# Fitting a minibinder around a target tyrosine

A tyrosine sat at the centre of this binding site, on a helix between a small nonpolar patch and several basic side chains. It belonged to the target, an unannotated protein from an Actinomycetes bacterium, of which the sequence here may be one domain.

Target sequence: MLEKHYAPNCQVELVDSSQQALQRFDEISDQGLTAEIIDFQDDLEMYAKQLYARLRQADERKIHTVLAVMPSKGGLGDAIRDRLIKAAASN

Starting design, a 71-residue minibinder: NEFEDFSEDELTVLINITEAKIEELIDALVEAGSSGGKTATGLTLIEIFDILDSLYYILDALEEERRRKRQ

A model of the two together, with the target as the first chain:
Amino acid sequence: MLEKHYAPNCQVELVDSSQQALQRFDEISDQGLTAEIIDFQDDLEMYAKQLYARLRQADERKIHTVLAVMPSKGGLGDAIRDRLIKAAASN
Amino acid sequence: NEFEDFSEDELTVLINITEAKIEELIDALVEAGSSGGKTATGLTLIEIFDILDSLYYILDALEEERRRKRQ
């Protein structure tokens, strides 16, 4: 029962910086695919609050790729990074 | 379908309950993150995220069944 977990329909691609997100956004757009960037600029509380809502909104809008900027390590950042890694692996 | 026997009204109540629990856990996640990583119940931040995954799965399943009943 608790083995079931949320998995977005979109591809989740992890990037290390806002600059990488913008570069990947342009590359994906040049392929004719849709992308959305999730970047909270290390506002970890807002990241935690909005992560699932943003993924579900991307699914509603049928976005092909979500580009998620990894938050800094440490504390809440470690937990957000763990969740992002799992979301990217679920495809 | 684990929710197919519920009425549209019952599904709406379950959706509201699930959303309220999600809100409570997000608040706990943020509070624990600013206070050293555990809630009063001893859950880690990762464990809270694991529960949120399950709740969002349940929420999506409930919403899908409610959409089917509205068609």
């Amino acid at each position: 029962m608790l083995e079931k977990h949320y998995a977005p329909n979109c591809q989740v691609e992890l990037v290390d910086s806002s600059q990488q997100a913008l570069q990947r956004f342009d590359e994906i757009s040049d392929q004719g695919l849709t992308a959305e960037i999730i970047d909270f600029q290390d506002d970890l509380e807002m990241y935690a609050k909005q992560l699932y809502a943003r993924l579900r909104q991307a699914d509603e809008r049928k976005i092909h790729t979500v580009l998620a900027v990894m938050p800094s390590k440490g504390g809440l950042g470690d937990a957000i990074r763990d969740r992002l890694i799992k979301a990217a692996a679920s495809n | 379908n684990e929710f197919e026997d519920f009425s549209e009204d019952e599904l709406t109540v379950l959706i509201n309950i699930t959303e309220a629990k999600i809100e409570e856990l997000i608040d706990a996640l943020v509070e624990a993150g600013s206070s050293g990583g555990k809630t009063a119940t001893g859950l880690t931040l990762i464990e809270i995220f694991d529960i949120l995954d399950s709740l969002y799965y349940i929420l999506d399943a409930l919403e899908e069944e409610r959409r089917r009943k509205r068609q």

All structures and effects on binding described here came from computer prediction, not from experiments. Residues belong to the binder unless labelled as the target's.

The binder's second helix laid Phe49, Leu52, Asp53 and Tyr56 around that tyrosine, target Tyr52, while its first helix faced target Glu45, Ala48 and Lys49. Each candidate was compared with the working design, the best so far.

## Both helices at the interface

The first candidate put isoleucine in place of Val30, arginine in place of Ser34 and phenylalanine in place of Tyr56. It was predicted to boost binding and became the working design. Positions 30 and 56 kept their partners, but Arg34 formed a salt bridge with target Glu45, which serine had only grazed. That charge pair may explain the gain, though it was not tested alone.

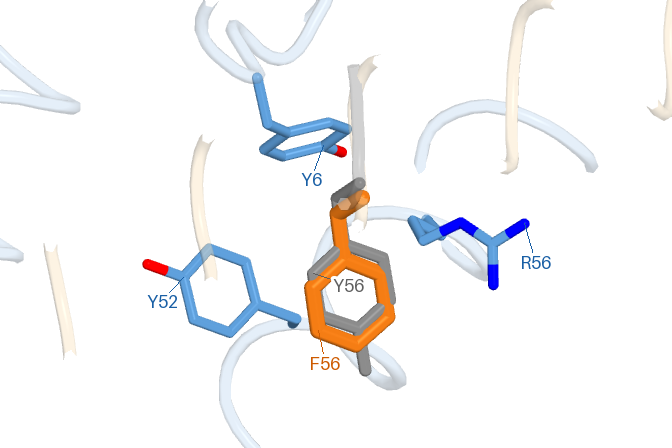
Phenylalanine (orange) in place of Tyr56 (gray), with target Tyr6, Tyr52 and Arg56 (blue). These views use one predicted model apiece and draw its polar contacts as dashes; only those that persist from model to model count as bonds in the text.

Leucine in place of both Ile46 and Asp53, with glycine in place of Ser54, gave a large predicted loss. Leu46 kept the same neighbours, but Leu53 gave up aspartate's salt bridge to target Arg83 and hydrogen bonds to target Tyr6 and Tyr52. Glycine may also have loosened the helix.

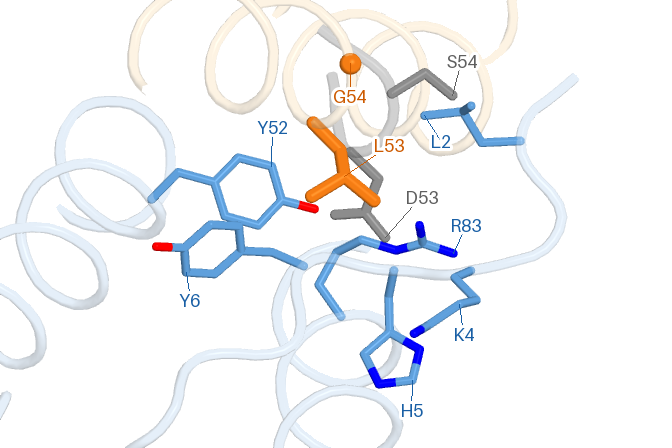
Leucine in place of Asp53 and glycine in place of Ser54, near target Lys4, Tyr6, Tyr52 and Arg83.

Methionine in place of Ile46, tyrosine in place of Phe56 and lysine in place of Leu59 were predicted to be harmful. The first two preserved their contacts. Lys59, however, set a positive charge beside target Arg56, where leucine had rested, and probably repelled it.

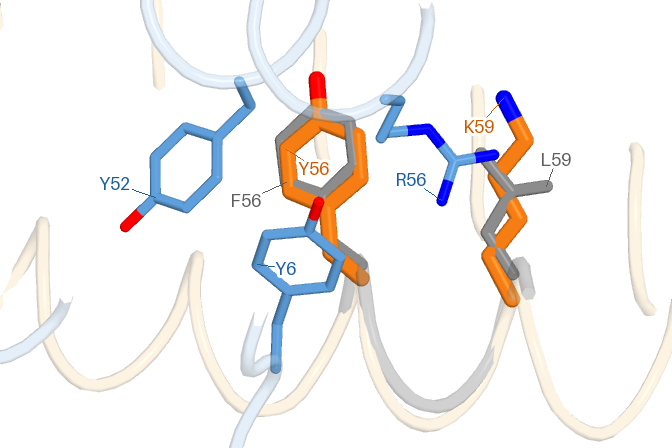
Tyrosine in place of Phe56 and lysine in place of Leu59, with target Tyr6, Tyr52 and Arg56.

## The patch beside target Tyr52

Glutamate in place of both Leu45 and Asp60, with glutamine in place of Phe49, was predicted to diminish binding sharply. Glu60 kept the salt bridge to target Arg56. Glu45 and Gln49 made hydrogen bonds but no longer covered target Ala79 and Ile80, likely a poor trade on a nonpolar surface.

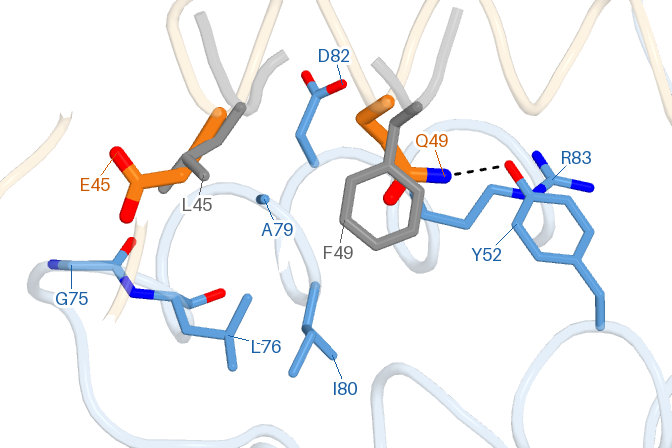
Glutamine in place of Phe49 and glutamate in place of Leu45, near target Tyr52, Leu76, Ala79 and Ile80.

The next candidate combined leucine in place of Ile30, glutamine in place of Phe49 and tyrosine in place of Asp50. The predicted loss was large. Leu30 kept isoleucine's contacts, but glutamine again left target Ala79 and Ile80, and Tyr50 exchanged a salt bridge with target Arg83 for a hydrogen bond to target Glu3.

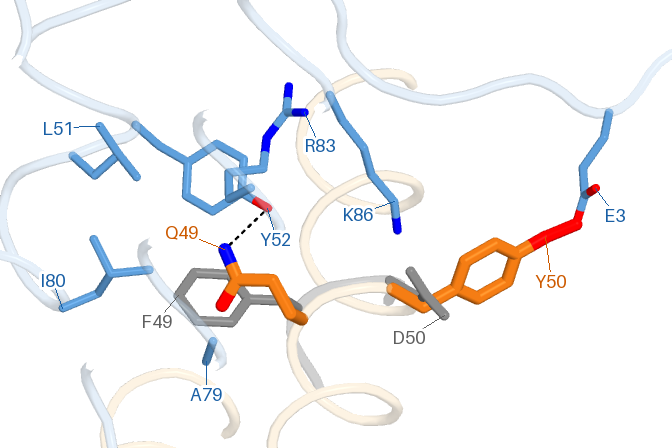
Glutamine in place of Phe49 and tyrosine in place of Asp50, with target Glu3, Tyr52, Ile80 and Arg83.

Glutamate in place of Phe49, tyrosine in place of Asp50 and isoleucine in place of Asp53 were predicted to be severely damaging. The binder could not be placed reliably, so its contacts were unknown. Putting a charge at the nonpolar patch while removing target Arg83's acidic partners was a plausible cause.

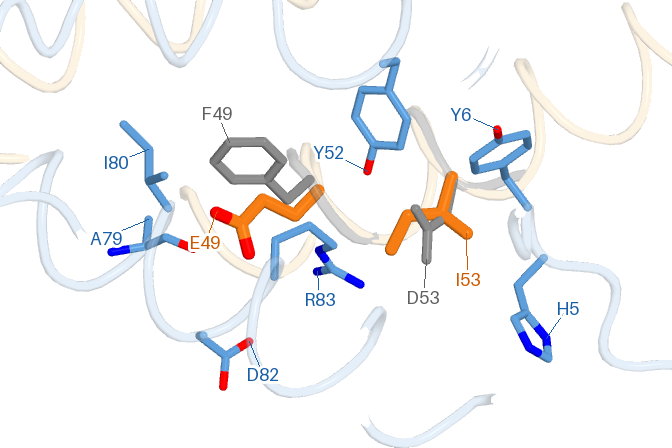
Glutamate in place of Phe49 and isoleucine in place of Asp53, overlaid on the earlier pose near target Tyr52, Ile80 and Arg83.

Asparagine in place of Leu29, valine in place of Leu52 and glutamate in place of Asp53 were predicted to be tolerated, though not adopted. Asn29 largely withdrew from target Leu76, while Val52 still met target Tyr52. Glu53 retained aspartate's hydrogen bonds and salt bridge and also reached target Lys86, suggesting that either acid suited this basic spot.

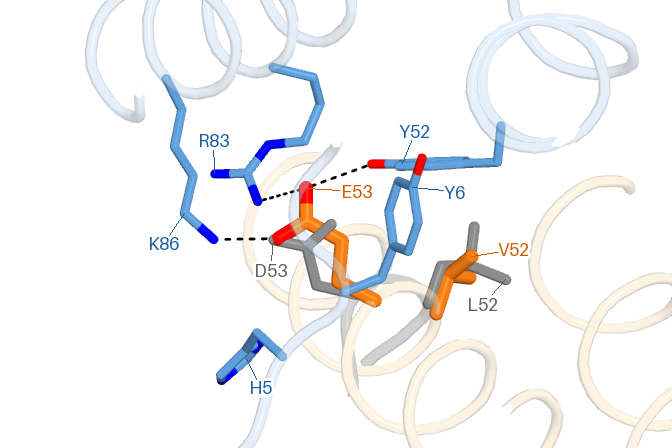
Glutamate in place of Asp53 and valine in place of Leu52, with target Tyr52, Arg83 and Lys86.

Tyrosine in place of both Leu45 and Phe49, with leucine in place of Phe56, was predicted to be very harmful. Tyr45 touched more of the target, but Tyr49 lost target Ile80 and Leu56 lost target Arg56. An aromatic ring at 49 was evidently no guarantee of a good fit.

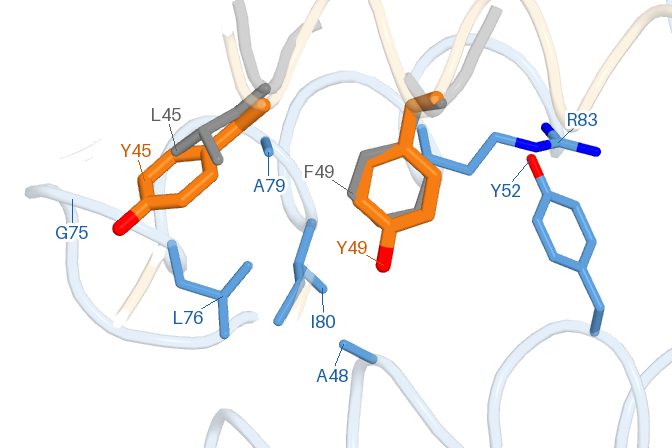
Tyrosine in place of both Phe49 and Leu45, near target Tyr52, Leu76, Ala79 and Ile80.

## Around target Arg83 and the N-terminal loop

A steep predicted loss followed threonine in place of Ile30, leucine in place of Ile46 and glutamine in place of Asp53. Leu46 held its contacts, while Thr30 lost target Lys49. Gln53 hydrogen-bonded to target Arg83, but a neutral amide could not supply the salt bridge, which probably contributed.

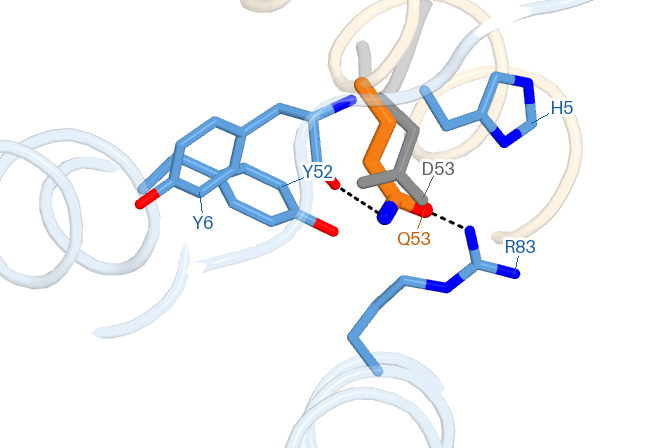
Glutamine in place of Asp53, with target His5, Tyr6, Tyr52 and Arg83.

Lysine in place of Arg34, methionine in place of Ile46 and asparagine in place of Leu52 were predicted to diminish binding greatly. Lys34 still paired with target Glu45, and Met46 still met target Ala79 and Asp82. The clearest changes were at target Tyr52, which polar Asn52 hardly reached and which lost its hydrogen bond to the Phe49 backbone.

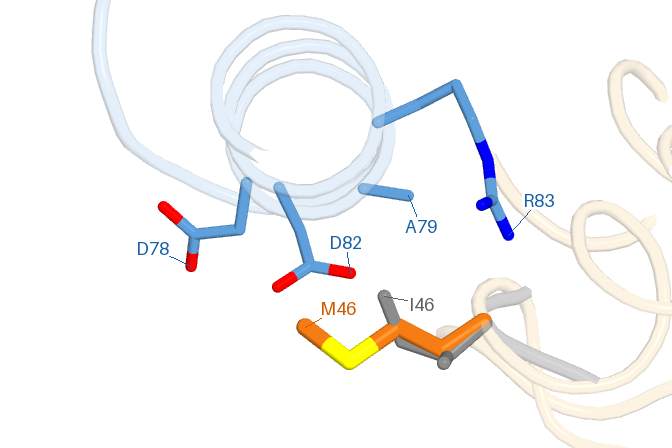
Methionine in place of Ile46, near target Ala79, Asp82 and Arg83.

Valine in place of Ile30, with tyrosine in place of both Ser54 and Phe56, was predicted to be harmless but no advance. Tyr54 leaned against target Leu2 and Lys4. Positions 30 and 56 reverted with their contacts intact, hinting that Arg34 had driven the earlier gain, although Tyr54 could have masked a cost.

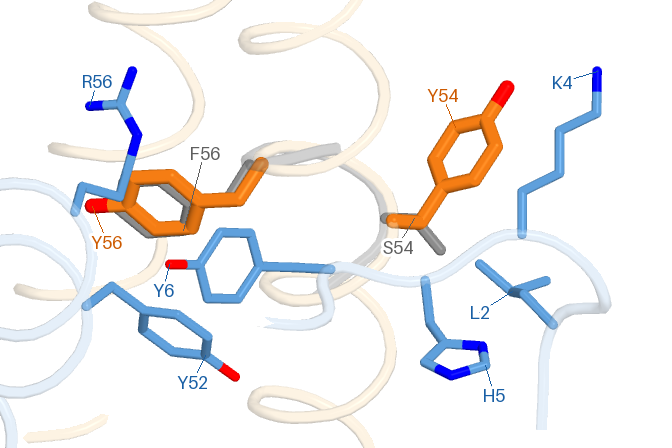
Tyrosine in place of both Phe56 and Ser54, with target Leu2, Lys4, Tyr6 and Arg56.

Serine in place of Glu2, asparagine in place of Asp53 and histidine in place of Leu59 were predicted to be damaging. Salt bridges vanished between Glu2 and target Lys4, Asp53 and target Arg83, and Glu63 and target Arg56. Hydrogen bonds from Asn53 and His59 apparently did not compensate.

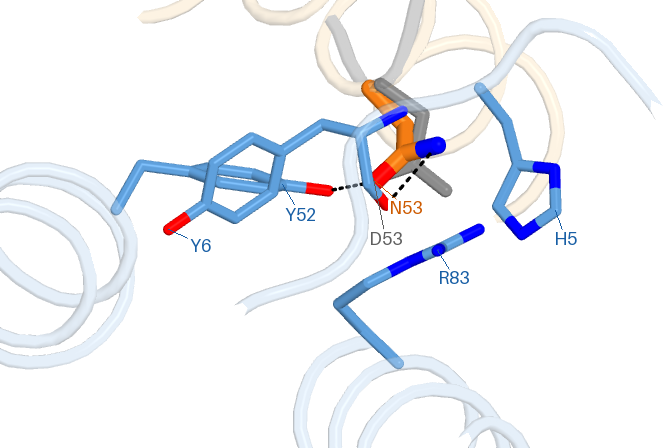
Asparagine in place of Asp53, with target Tyr6, Tyr52 and Arg83.

## Along target Tyr6, Tyr52 and Arg56

Phenylalanine in place of Ile26, threonine in place of Asp60 and lysine in place of Arg67 brought a predicted loss. Phe26 still met target Lys49, and position 67 stayed clear of the target. The likeliest cause was Thr60, which lost target Tyr6 and offered target Arg56 a hydrogen bond instead of a salt bridge.

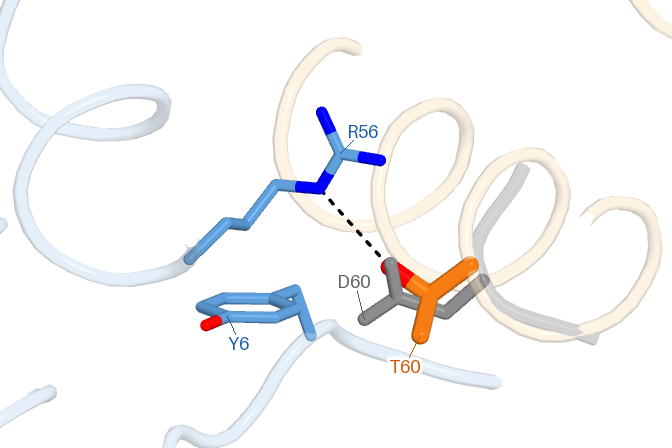
Threonine in place of Asp60, with target Tyr6 and Arg56.

Valine in place of Ile26, tyrosine in place of Leu52 and glutamine in place of Tyr57 were predicted to be strongly harmful. Val26 kept target Lys49, and the new tyrosine and glutamine hydrogen-bonded to the backbone of target Ala48 and Lys4, respectively. Yet Phe49 and Asp53 lost their backbone hydrogen bonds and Phe56 left target Tyr6, suggesting that the helix had shifted.

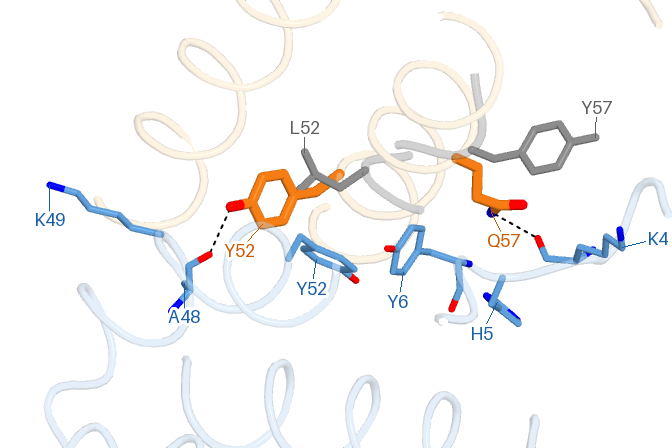
Glutamine in place of Tyr57 and tyrosine in place of Leu52, near target Lys4, His5, Ala48 and Tyr52.

Tryptophan in place of Phe49, alanine in place of Asp53 and tyrosine in place of Phe56 were predicted to diminish binding. Tyr56 kept its neighbours. Trp49 covered the nonpolar patch but, along with Leu52, parted from target Tyr52, and alanine could not form aspartate's side-chain bonds to target Tyr52 and Arg83.

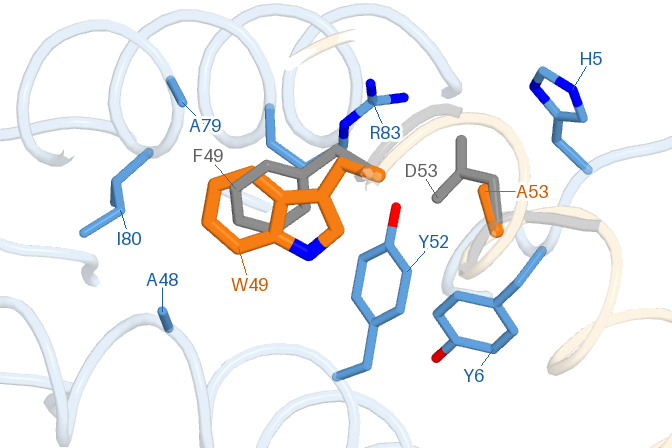
Tryptophan in place of Phe49 and alanine in place of Asp53, with target Tyr52, Ala79, Ile80 and Arg83.

## The margins of the site

Serine in place of both Asn1 and Thr41, with valine in place of Ile51, was predicted to be neutral and was set aside. None of these positions had lasting contact with the target before or after.

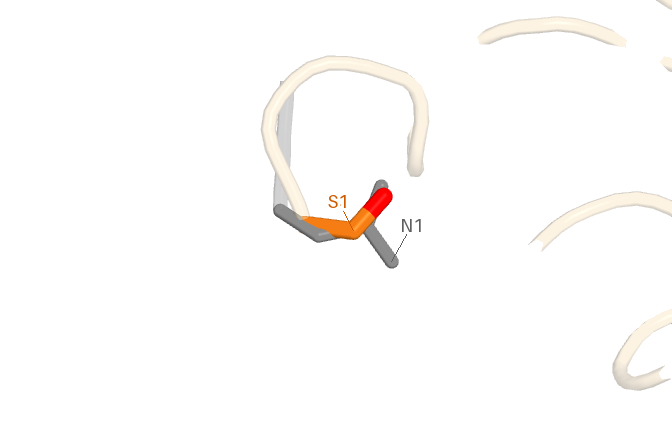
Serine in place of Asn1, with no target residue near enough to draw.

Arginine in place of Glu2, glutamine in place of Arg34 and glutamate in place of Phe56 produced a major predicted loss. The salt bridges to target Lys4 and Glu45 disappeared, though Gln34 hydrogen-bonded to the latter. Glu56 paired with target Arg56, but Leu52 and Leu59 lost their contacts, so the ring may have helped seat the helix.

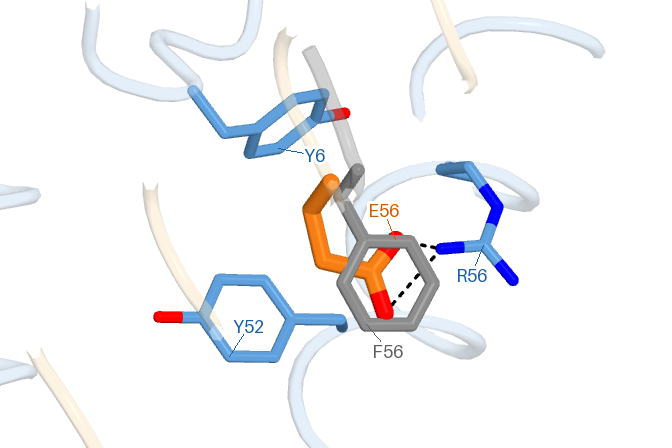
Glutamate in place of Phe56, with target Tyr6, Tyr52 and Arg56.

Alanine in place of Leu25, leucine in place of Ile26 and asparagine in place of Ser54 were predicted to be advantageous, and this candidate became the working design. Position 25 stayed off the target, and Leu26 only brushed target Ala48 and Lys49. Asn54 hydrogen-bonded to the backbone of target Lys4, which serine had scarcely reached in the previous working design, a plausible but unproven source of the gain.

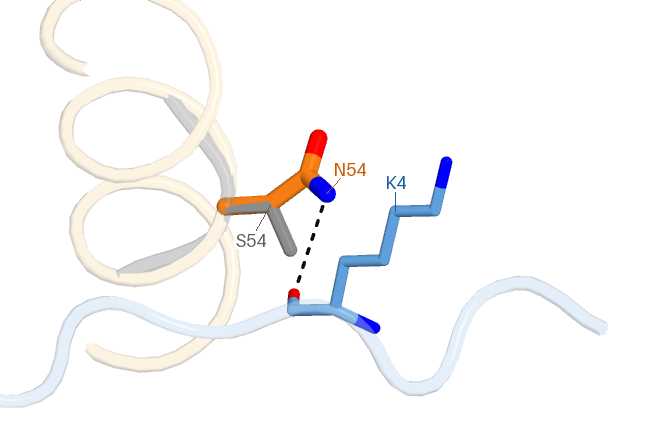
Asparagine in place of Ser54, with target Lys4.

Aspartate in place of Glu8, asparagine in place of Asp27 and glutamate in place of Arg67 left predicted binding about the same and were not kept. All lay clear of the target, though Leu26 settled against target Lys49.

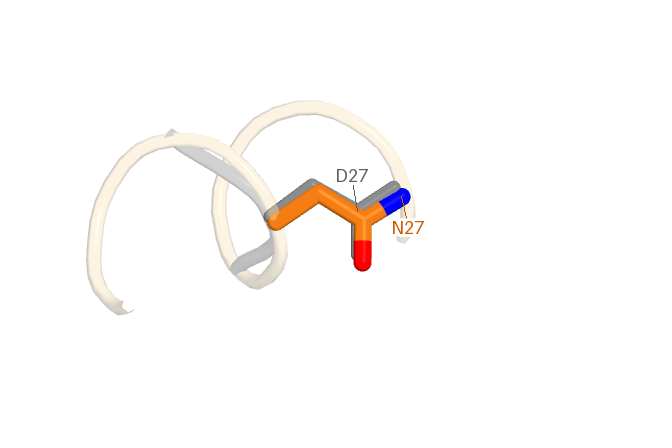
Asparagine in place of Asp27, with no target residue near enough to draw.

## What this target wants from a binder

The best design carried Ala25, Leu26, Ile30, Arg34, Asn54 and Phe56. It was predicted to bind better than the start, with a confidently modelled interface.

Final design: NEFEDFSEDELTVLINITEAKIEEALDALIEAGRSGGKTATGLTLIEIFDILDNLFYILDALEEERRRKRQ

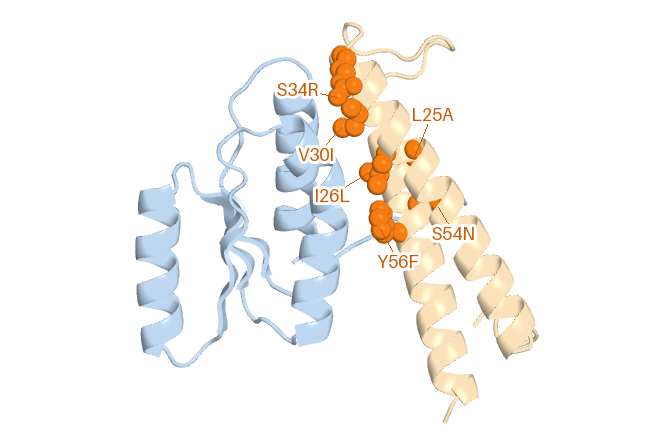
The final complex, with the target pale blue, the binder pale orange and the substituted side chains as orange spheres.

Because substitutions came in groups, lessons about single positions remained inferences. At the centre, the predictions favored phenylalanine at 49, spanning target Tyr52, Ala79 and Ile80, supported by Leu45, Ile46 and leucine or valine at 52. They favored aspartate or glutamate at 53, linking target Tyr52 and Arg83, and phenylalanine or tyrosine at 56.

Around that core, they favored Arg34 opposite target Glu45, acids at 60 and 63 and leucine at 59 beside target Arg56, and Asn54 and Tyr57 along the target's N-terminal loop. The changes to avoid, by these predictions, were polar side chains at 45, 49 or 52, larger rings at 49, loss of the charge at 53 or 60, and a positive charge at 59.